Side-chain changes in a minibinder for nuclear transport factor 2

The target was nuclear transport factor 2 from Schizosaccharomyces.

Target sequence: MEFATQSAQNFVHRYYVCLENGRDKLPEFYRPSSLISWNGRPMQSADLLSMITSFPPTKTKVEDYDCQNVMGSVANLLLMVSGSIRFADKKAHIFSDNLVLQQDESGQYFIASQNFRIMNE

Starting binder sequence: DMEEIIAFAKEALKDPSLSREAAAILFGAKILAELMIEGGDPEDVRYYREKAPILEKLEKEVEAQ

Modelled complex:
């Protein structure tokens, strides 16, 4: 799927850069209905933003990602990202980020569902 | 000590009087402490505290109950 792959690439480029250097723009990726879990804790997007804003300088490196349409709908993408994350330039840790992206009325993708996990190794 | 921070956060997160914002920040601090156990230099631990002052504020608020 060329459109799905390009949409996934665009999202990955924008999202993890914002996580690193544009945390004030992170709310644009979420909706009040977004279902979020970070390391097993369910959160609302406002809670997640508070947590992320409290982190020291954060750097991510996306190693790979895969995407596919959910049930034949171009409006819904399953996006699976793996990479590494580091805080305050310390040891990098493996993360996985599994998302369902949905298009709003303007055609913009937002996070409908997210499961983010940082590995303790 | 990172293990003391983790134990404190784990117990404090059971308190239903915490605001959602405070709980989220405390959970993030717990994640960071867990990640630092393997290579935790005491001076590096002090560095994280300077960059995440909310943890100290939350400790004081919980202790002042």
């Amino acid at each position: 799927m060329e459109f799905a792959t390009q949409s996934a690439q665009n999202f990955v480029h924008r999202y993890y850069v914002c996580l690193e250097n544009g945390r004030d723009k992170l709310p644009e990726f979420y909706r009040p209905s977004s279902l979020i879990s970070w390391n097993g804790r369910p959160m609302q997007s406002a809670d997640l933003l508070s947590m992320i804003t409290s982190f020291p300088p954060t750097k991510t490196k996306v190693e790979d990602y895969d995407c596919q349409n959910v049930m034949g709908s171009v409006a819904n993408l399953l996006l699976m990202v793996s990479g590494s994350i580091r805080f305050a330039d310390k040891k990098a840790h493996i993360f996985s980020d599994n998302l369902v992206l949905q298009q709003d009325e303007s055609g913009q993708y937002f996070i409908a569902s997210q499961n983010f996990r940082i590995m303790n190794e | 000590d990172m293990e003391e921070i983790i134990a404190f956060a784990k117990e404090a997160l059971k308190d239903p009087s915490l605001s959602r914002e405070a709980a989220a920040i405390l959970f993030g601090a717990k994640i960071l402490a867990e990640l630092m156990i393997e290579g935790g230099d005491p001076e590096d631990v002090r560095y994280y505290r300077e960059k995440a002052p909310i943890l100290e504020k939350l400790e004081k608020e919980v202790e002042a109950q």

Nothing here was measured: every structure and every effect on binding is a computed prediction.

1. The first trial changed the binder's Asp44, in helix 3, to arginine. The aspartate had rested against the target's Lys90 and formed a salt bridge with it. Asp44Arg was predicted to destabilize the complex, so the starting design remained the baseline. The variant could not be placed reliably on the target, probably because two positive charges now faced each other.

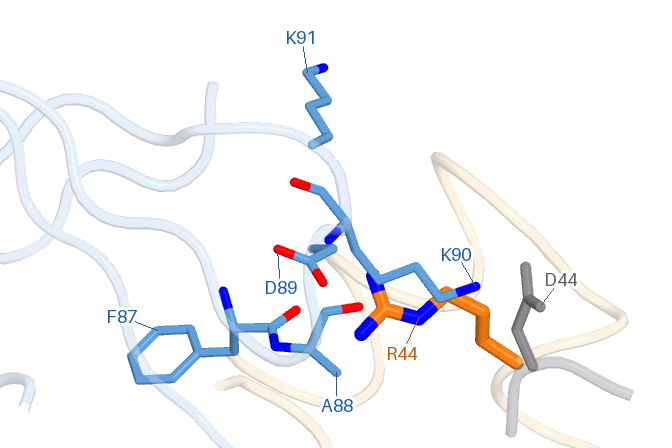
Asp44Arg laid onto the earlier design's pose near target Lys90, with the old side chain gray, the new one orange and target residues blue. Throughout, dashed lines are the polar contacts of just the one model drawn; some don't hold up in repeat predictions, and the text doesn't count them.

2. Leu35Tyr altered helix 2, where the leucine lay against the target's Phe87, His93 and Ile118. The predicted gain was large, and this became the baseline. The tyrosine kept His93 and Ile118, reached Asn120, and hydrogen-bonded to Asn39 and the Ile118 backbone. Elsewhere, the binder's Met36 met target Phe87 and its Asp41 paired with Lys90. Either the new hydrogen bonds or these surrounding adjustments may have helped.

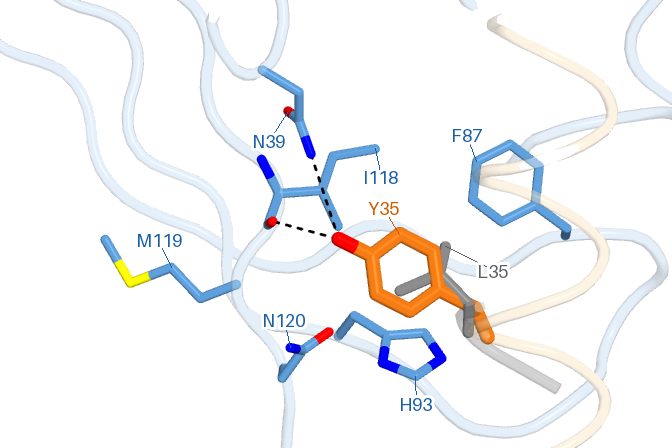
Leu35Tyr with target Asn39, Phe87, His93, Ile118 and Asn120.

3. Next came Glu38Leu, also in helix 2. The glutamate had touched the target's Asn120 and Glu121, accepting a hydrogen bond from the latter's backbone. A large predicted loss followed, and no dependable binding arrangement emerged. Leucine's side chain cannot form hydrogen bonds, so it likely suited this polar end of the target chain poorly.

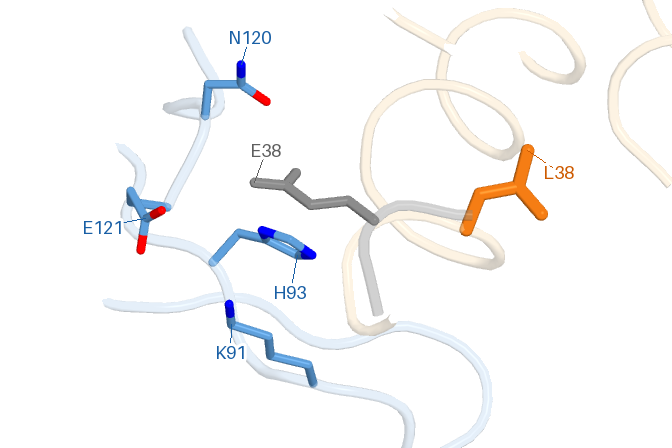
Glu38Leu with target Lys91, His93, Asn120 and Glu121.

4. Tyr35Ile replaced the tyrosine that contacted the target's Asn39, His93, Ile118 and Asn120. It was predicted to destabilize the complex greatly, and tyrosine stayed. The binder shifted, and the isoleucine reached only Phe87 and His93. Isoleucine branches close to the backbone, and that shape may have kept it from extending to Ile118, as both leucine and tyrosine had done.

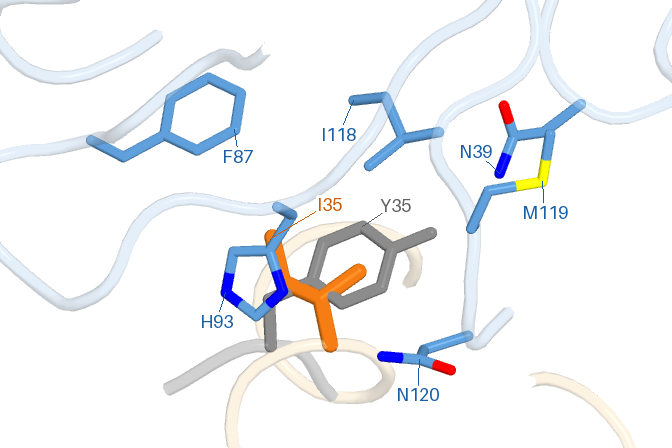
Tyr35Ile with target Asn39, Phe87, His93, Ile118 and Asn120.

5. Phe27Leu removed an aromatic ring from helix 2 that had lain across the target's Asn39, Arg41 and Met43. The result was a large predicted loss. Leucine kept Arg41 and found Met51, but gave up Asn39 and Met43, while the binder's Ile25 parted from target Ser54. A broad, flat ring probably covered this patch better than a smaller, branched side chain could.

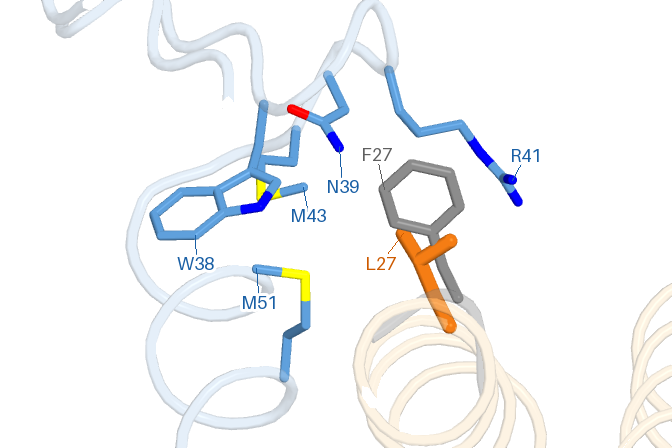
Phe27Leu with target Trp38, Asn39, Arg41, Met43 and Met51.

6. Glu21Lys reversed a charge in helix 2, where the glutamate touched and hydrogen-bonded to the target's Ser50. Predicted stability was essentially unchanged, and the baseline stood. Lysine still leaned on Ser50, without the hydrogen bond. That bond was apparently worth little, perhaps because water could supply an equivalent partner.

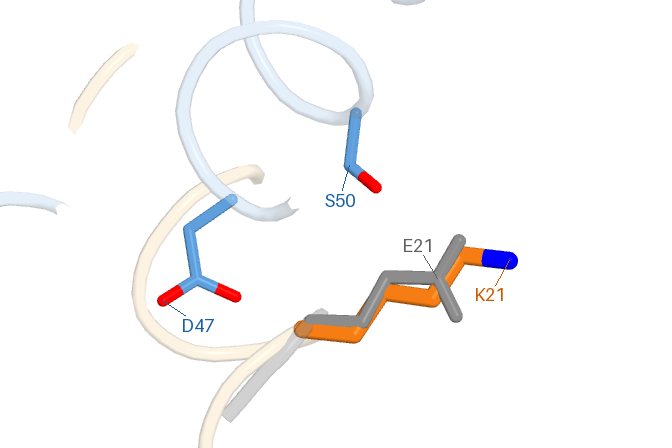
Glu21Lys with target Asp47 and Ser50.

7. Asp44Trp put a bulky aromatic group in place of the aspartate paired with the target's Lys90. This brought a large predicted loss and left the binder's position uncertain. Tryptophan and arginine both removed the negative charge and added bulk, suggesting that a small acidic residue suited this site.

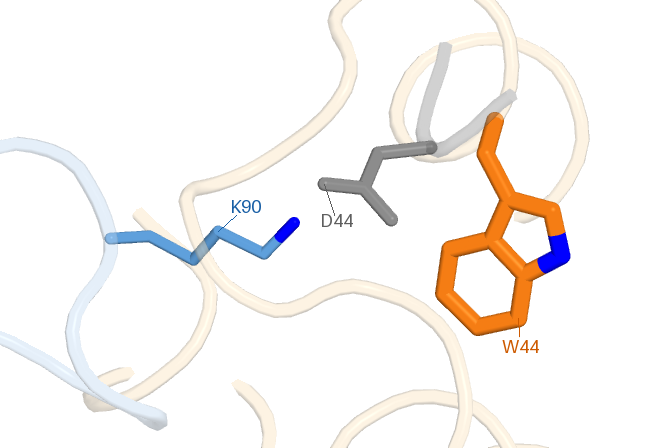
Asp44Trp laid onto the earlier design's pose beside target Lys90.

8. Phe27Tyr added a hydroxyl to the ring that contacted the target's Asn39, Arg41 and Met43. The change was predicted to destabilize the complex severely. Tyrosine did hydrogen-bond to the backbone of Trp38 and Asn39, but it traded Met43 for Met51, and the binder's Asp41 lost its salt bridge to Lys90. Accommodating the hydroxyl may have displaced the ring. Both replacements for phenylalanine had now made that same methionine trade, and neither was kept.

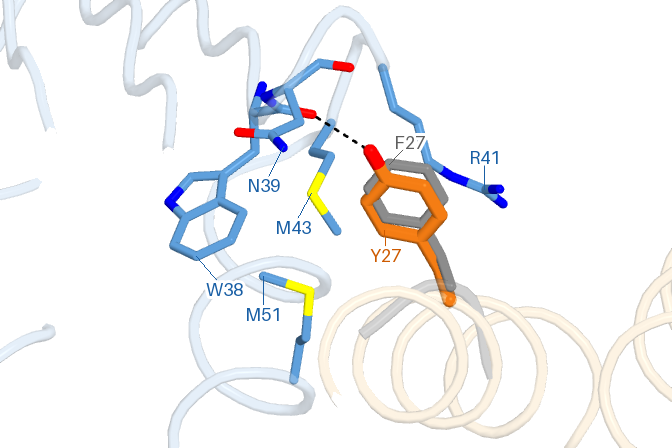
Phe27Tyr with target Trp38, Asn39, Arg41, Met43 and Met51.

9. In helix 1, Ile5Lys replaced a residue that only grazed the target's Ser54. There was no appreciable predicted gain or loss, so isoleucine remained. The lysine touched Ser54 and hydrogen-bonded to its backbone, while the bond from binder Glu21 to target Ser50 disappeared. Such exchanges at the rim of the interface seemed to matter little.

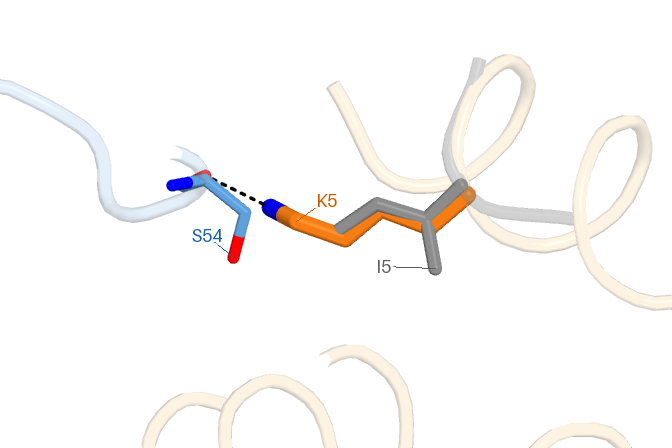
Ile5Lys beside target Ser54.

10. Glu34Lys reversed the charge of a helix 2 residue with no lasting target contact. It was predicted to stabilize the complex and became the baseline, alongside Tyr35. The lysine hydrogen-bonded to the target's Asn120. The binder's Ala24 also met Met43 and its Phe27 met Trp38, although Tyr35 let go of Asn39 and Asn120. Besides donating a hydrogen bond, lysine may have eased repulsion near the target's acidic terminal residue, Glu121.

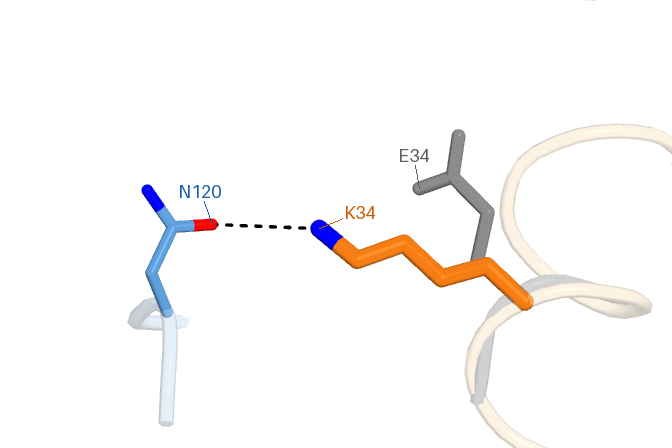
Glu34Lys beside target Asn120.

11. Gly28Ala added a methyl group in the middle of helix 2, where glycine just brushed the target's Met51 and Phe55. The predicted loss was large, and the variant had no trustworthy placement. Alanine usually favors a helix, so crowding was the likelier explanation: the helix may have passed too close to the target to allow any side chain.

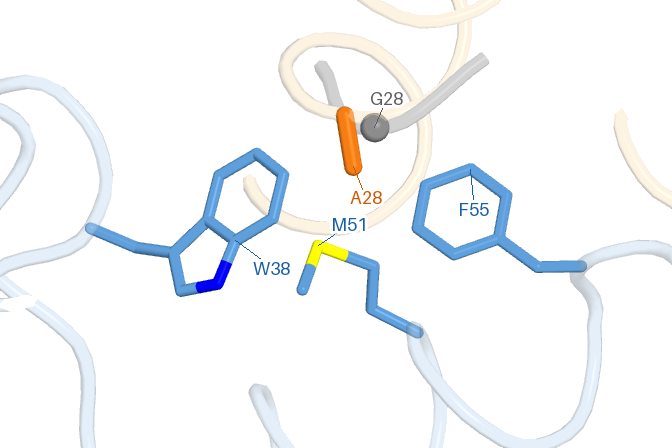
Gly28Ala with target Trp38, Met51 and Phe55.

12. Ile25Gln made a helix 2 residue polar where it sat against the target's Ser50. It was predicted to destabilize the complex and was set aside. Glutamine still touched Ser50, and the binder's backbone at positions 25 and 29 hydrogen-bonded to Ser54. However, binder Ala24 lost Met43 and Glu21 lost Ser50. The new bonds apparently did not make up for isoleucine's nonpolar fit.

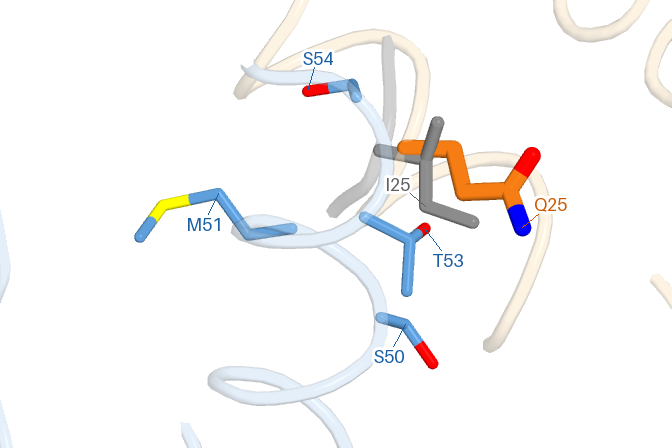
Ile25Gln with target Ser50, Met51, Thr53 and Ser54.

13. Arg20Lys kept a positive charge early in helix 2, where arginine hydrogen-bonded to the target's Gln44 and formed a salt bridge with Asp47. The predicted effect was negligible, and arginine stayed. Lysine made only glancing contact with either partner. The precise pairing thus seemed dispensable, though a positive charge near Asp47 may still have been useful.

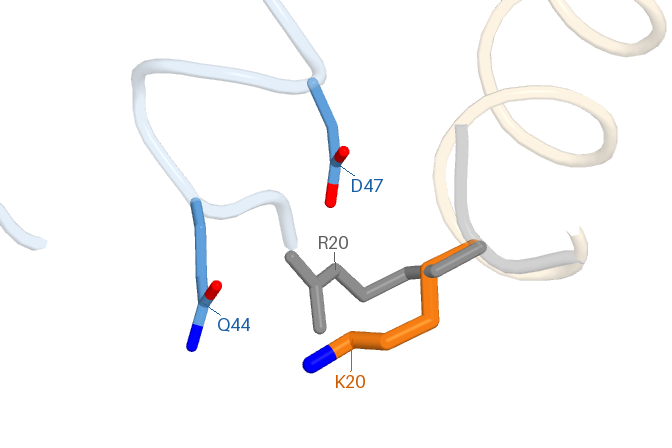
Arg20Lys with target Gln44 and Asp47.

14. Ile5Val shortened the helix 1 side chain that skimmed the target's Ser54. Predicted stability again held level, and the baseline was retained. Valine had no persistent target contact. Together with the lysine variant, this suggested that position 5 contributed little to the interface.

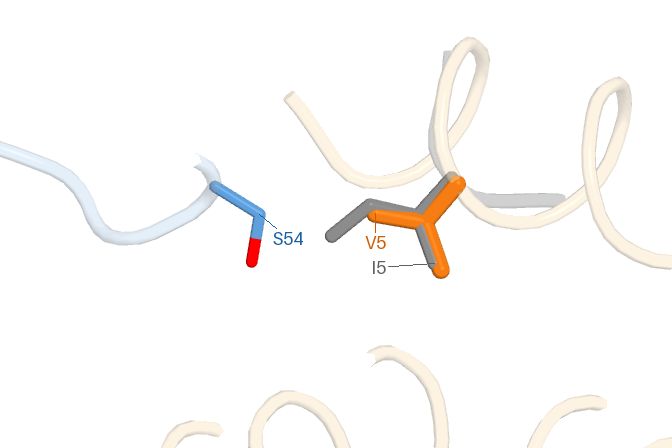
Ile5Val beside target Ser54.

15. Tyr35Leu restored the original residue, now beside Lys34. In this baseline, tyrosine touched the target's Phe87, His93 and Ile118 without its earlier hydrogen bonds. The change gave a predicted gain and was carried forward. Leucine held the same partners, while the binder's Met36 regained Phe87 and its Glu38 touched Glu121. With Lys34 engaging Asn120, tyrosine's hydroxyl perhaps had little left to offer, so the preferred residue appeared to depend on its neighbor.

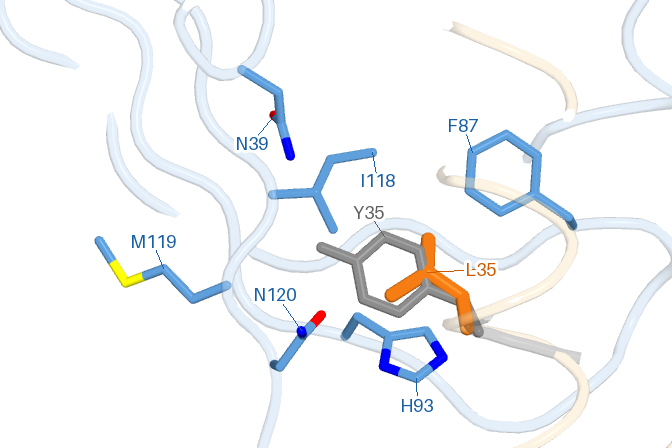
Tyr35Leu with target Asn39, Phe87, His93, Ile118 and Asn120.

16. Ile25Ser placed a small polar residue where isoleucine met the target's Ser50. A large predicted loss ruled it out. Serine only skirted Ser50, Met51 and Ser54, and the binder's Arg20 and Glu21 lost close contact with Asp47 and Ser50, respectively. Glutamine had cost less, which suggested that both bulk and nonpolar character helped seat this end of the helix.

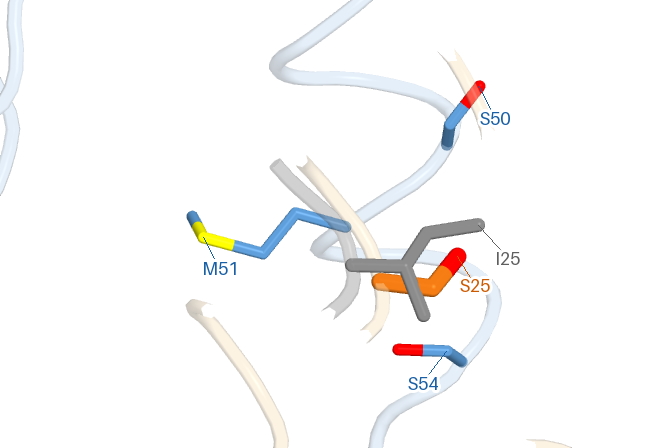
Ile25Ser with target Ser50, Met51 and Ser54.

The best design overall came from trial 15. Because position 35 had returned to leucine, it differed from the start only by Glu34Lys, yet its predicted gain was large and its modelled interface was confident.

Final binder sequence: DMEEIIAFAKEALKDPSLSREAAAILFGAKILAKLMIEGGDPEDVRYYREKAPILEKLEKEVEAQ

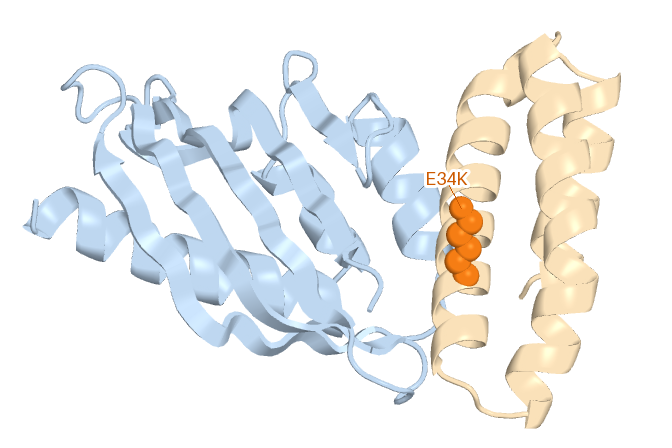
The whole final complex, with the target pale blue, the binder pale orange and the side chain that differs from the start as orange spheres.

The predictions favored a binder whose helix 2 laid a closely fitted, nonpolar face on the target. That meant phenylalanine at 27 against target Trp38, Asn39 and Arg41, glycine at 28 near Met51 and Phe55, and isoleucine at 25 by Ser50. At 35, facing Phe87, His93 and Ile118, leucine was preferred beside Lys34 and tyrosine beside Glu34. The binder's Ile31 and Leu32 also lay in this face but were never varied.

Around that face, the predictions favored lysine at 34 and glutamate at 38 toward the target's Asn120 and Glu121, and aspartate at 44 opposite Lys90. Positions 5, 20 and 21 tolerated the replacements tried. The changes to avoid, by these predictions, were a polar residue at 25, a smaller or hydroxylated side chain at 27, added bulk at 28, isoleucine at 35, a nonpolar residue at 38, and a large or positive one at 44. Extra hydrogen bonds alone did not ensure a predicted gain.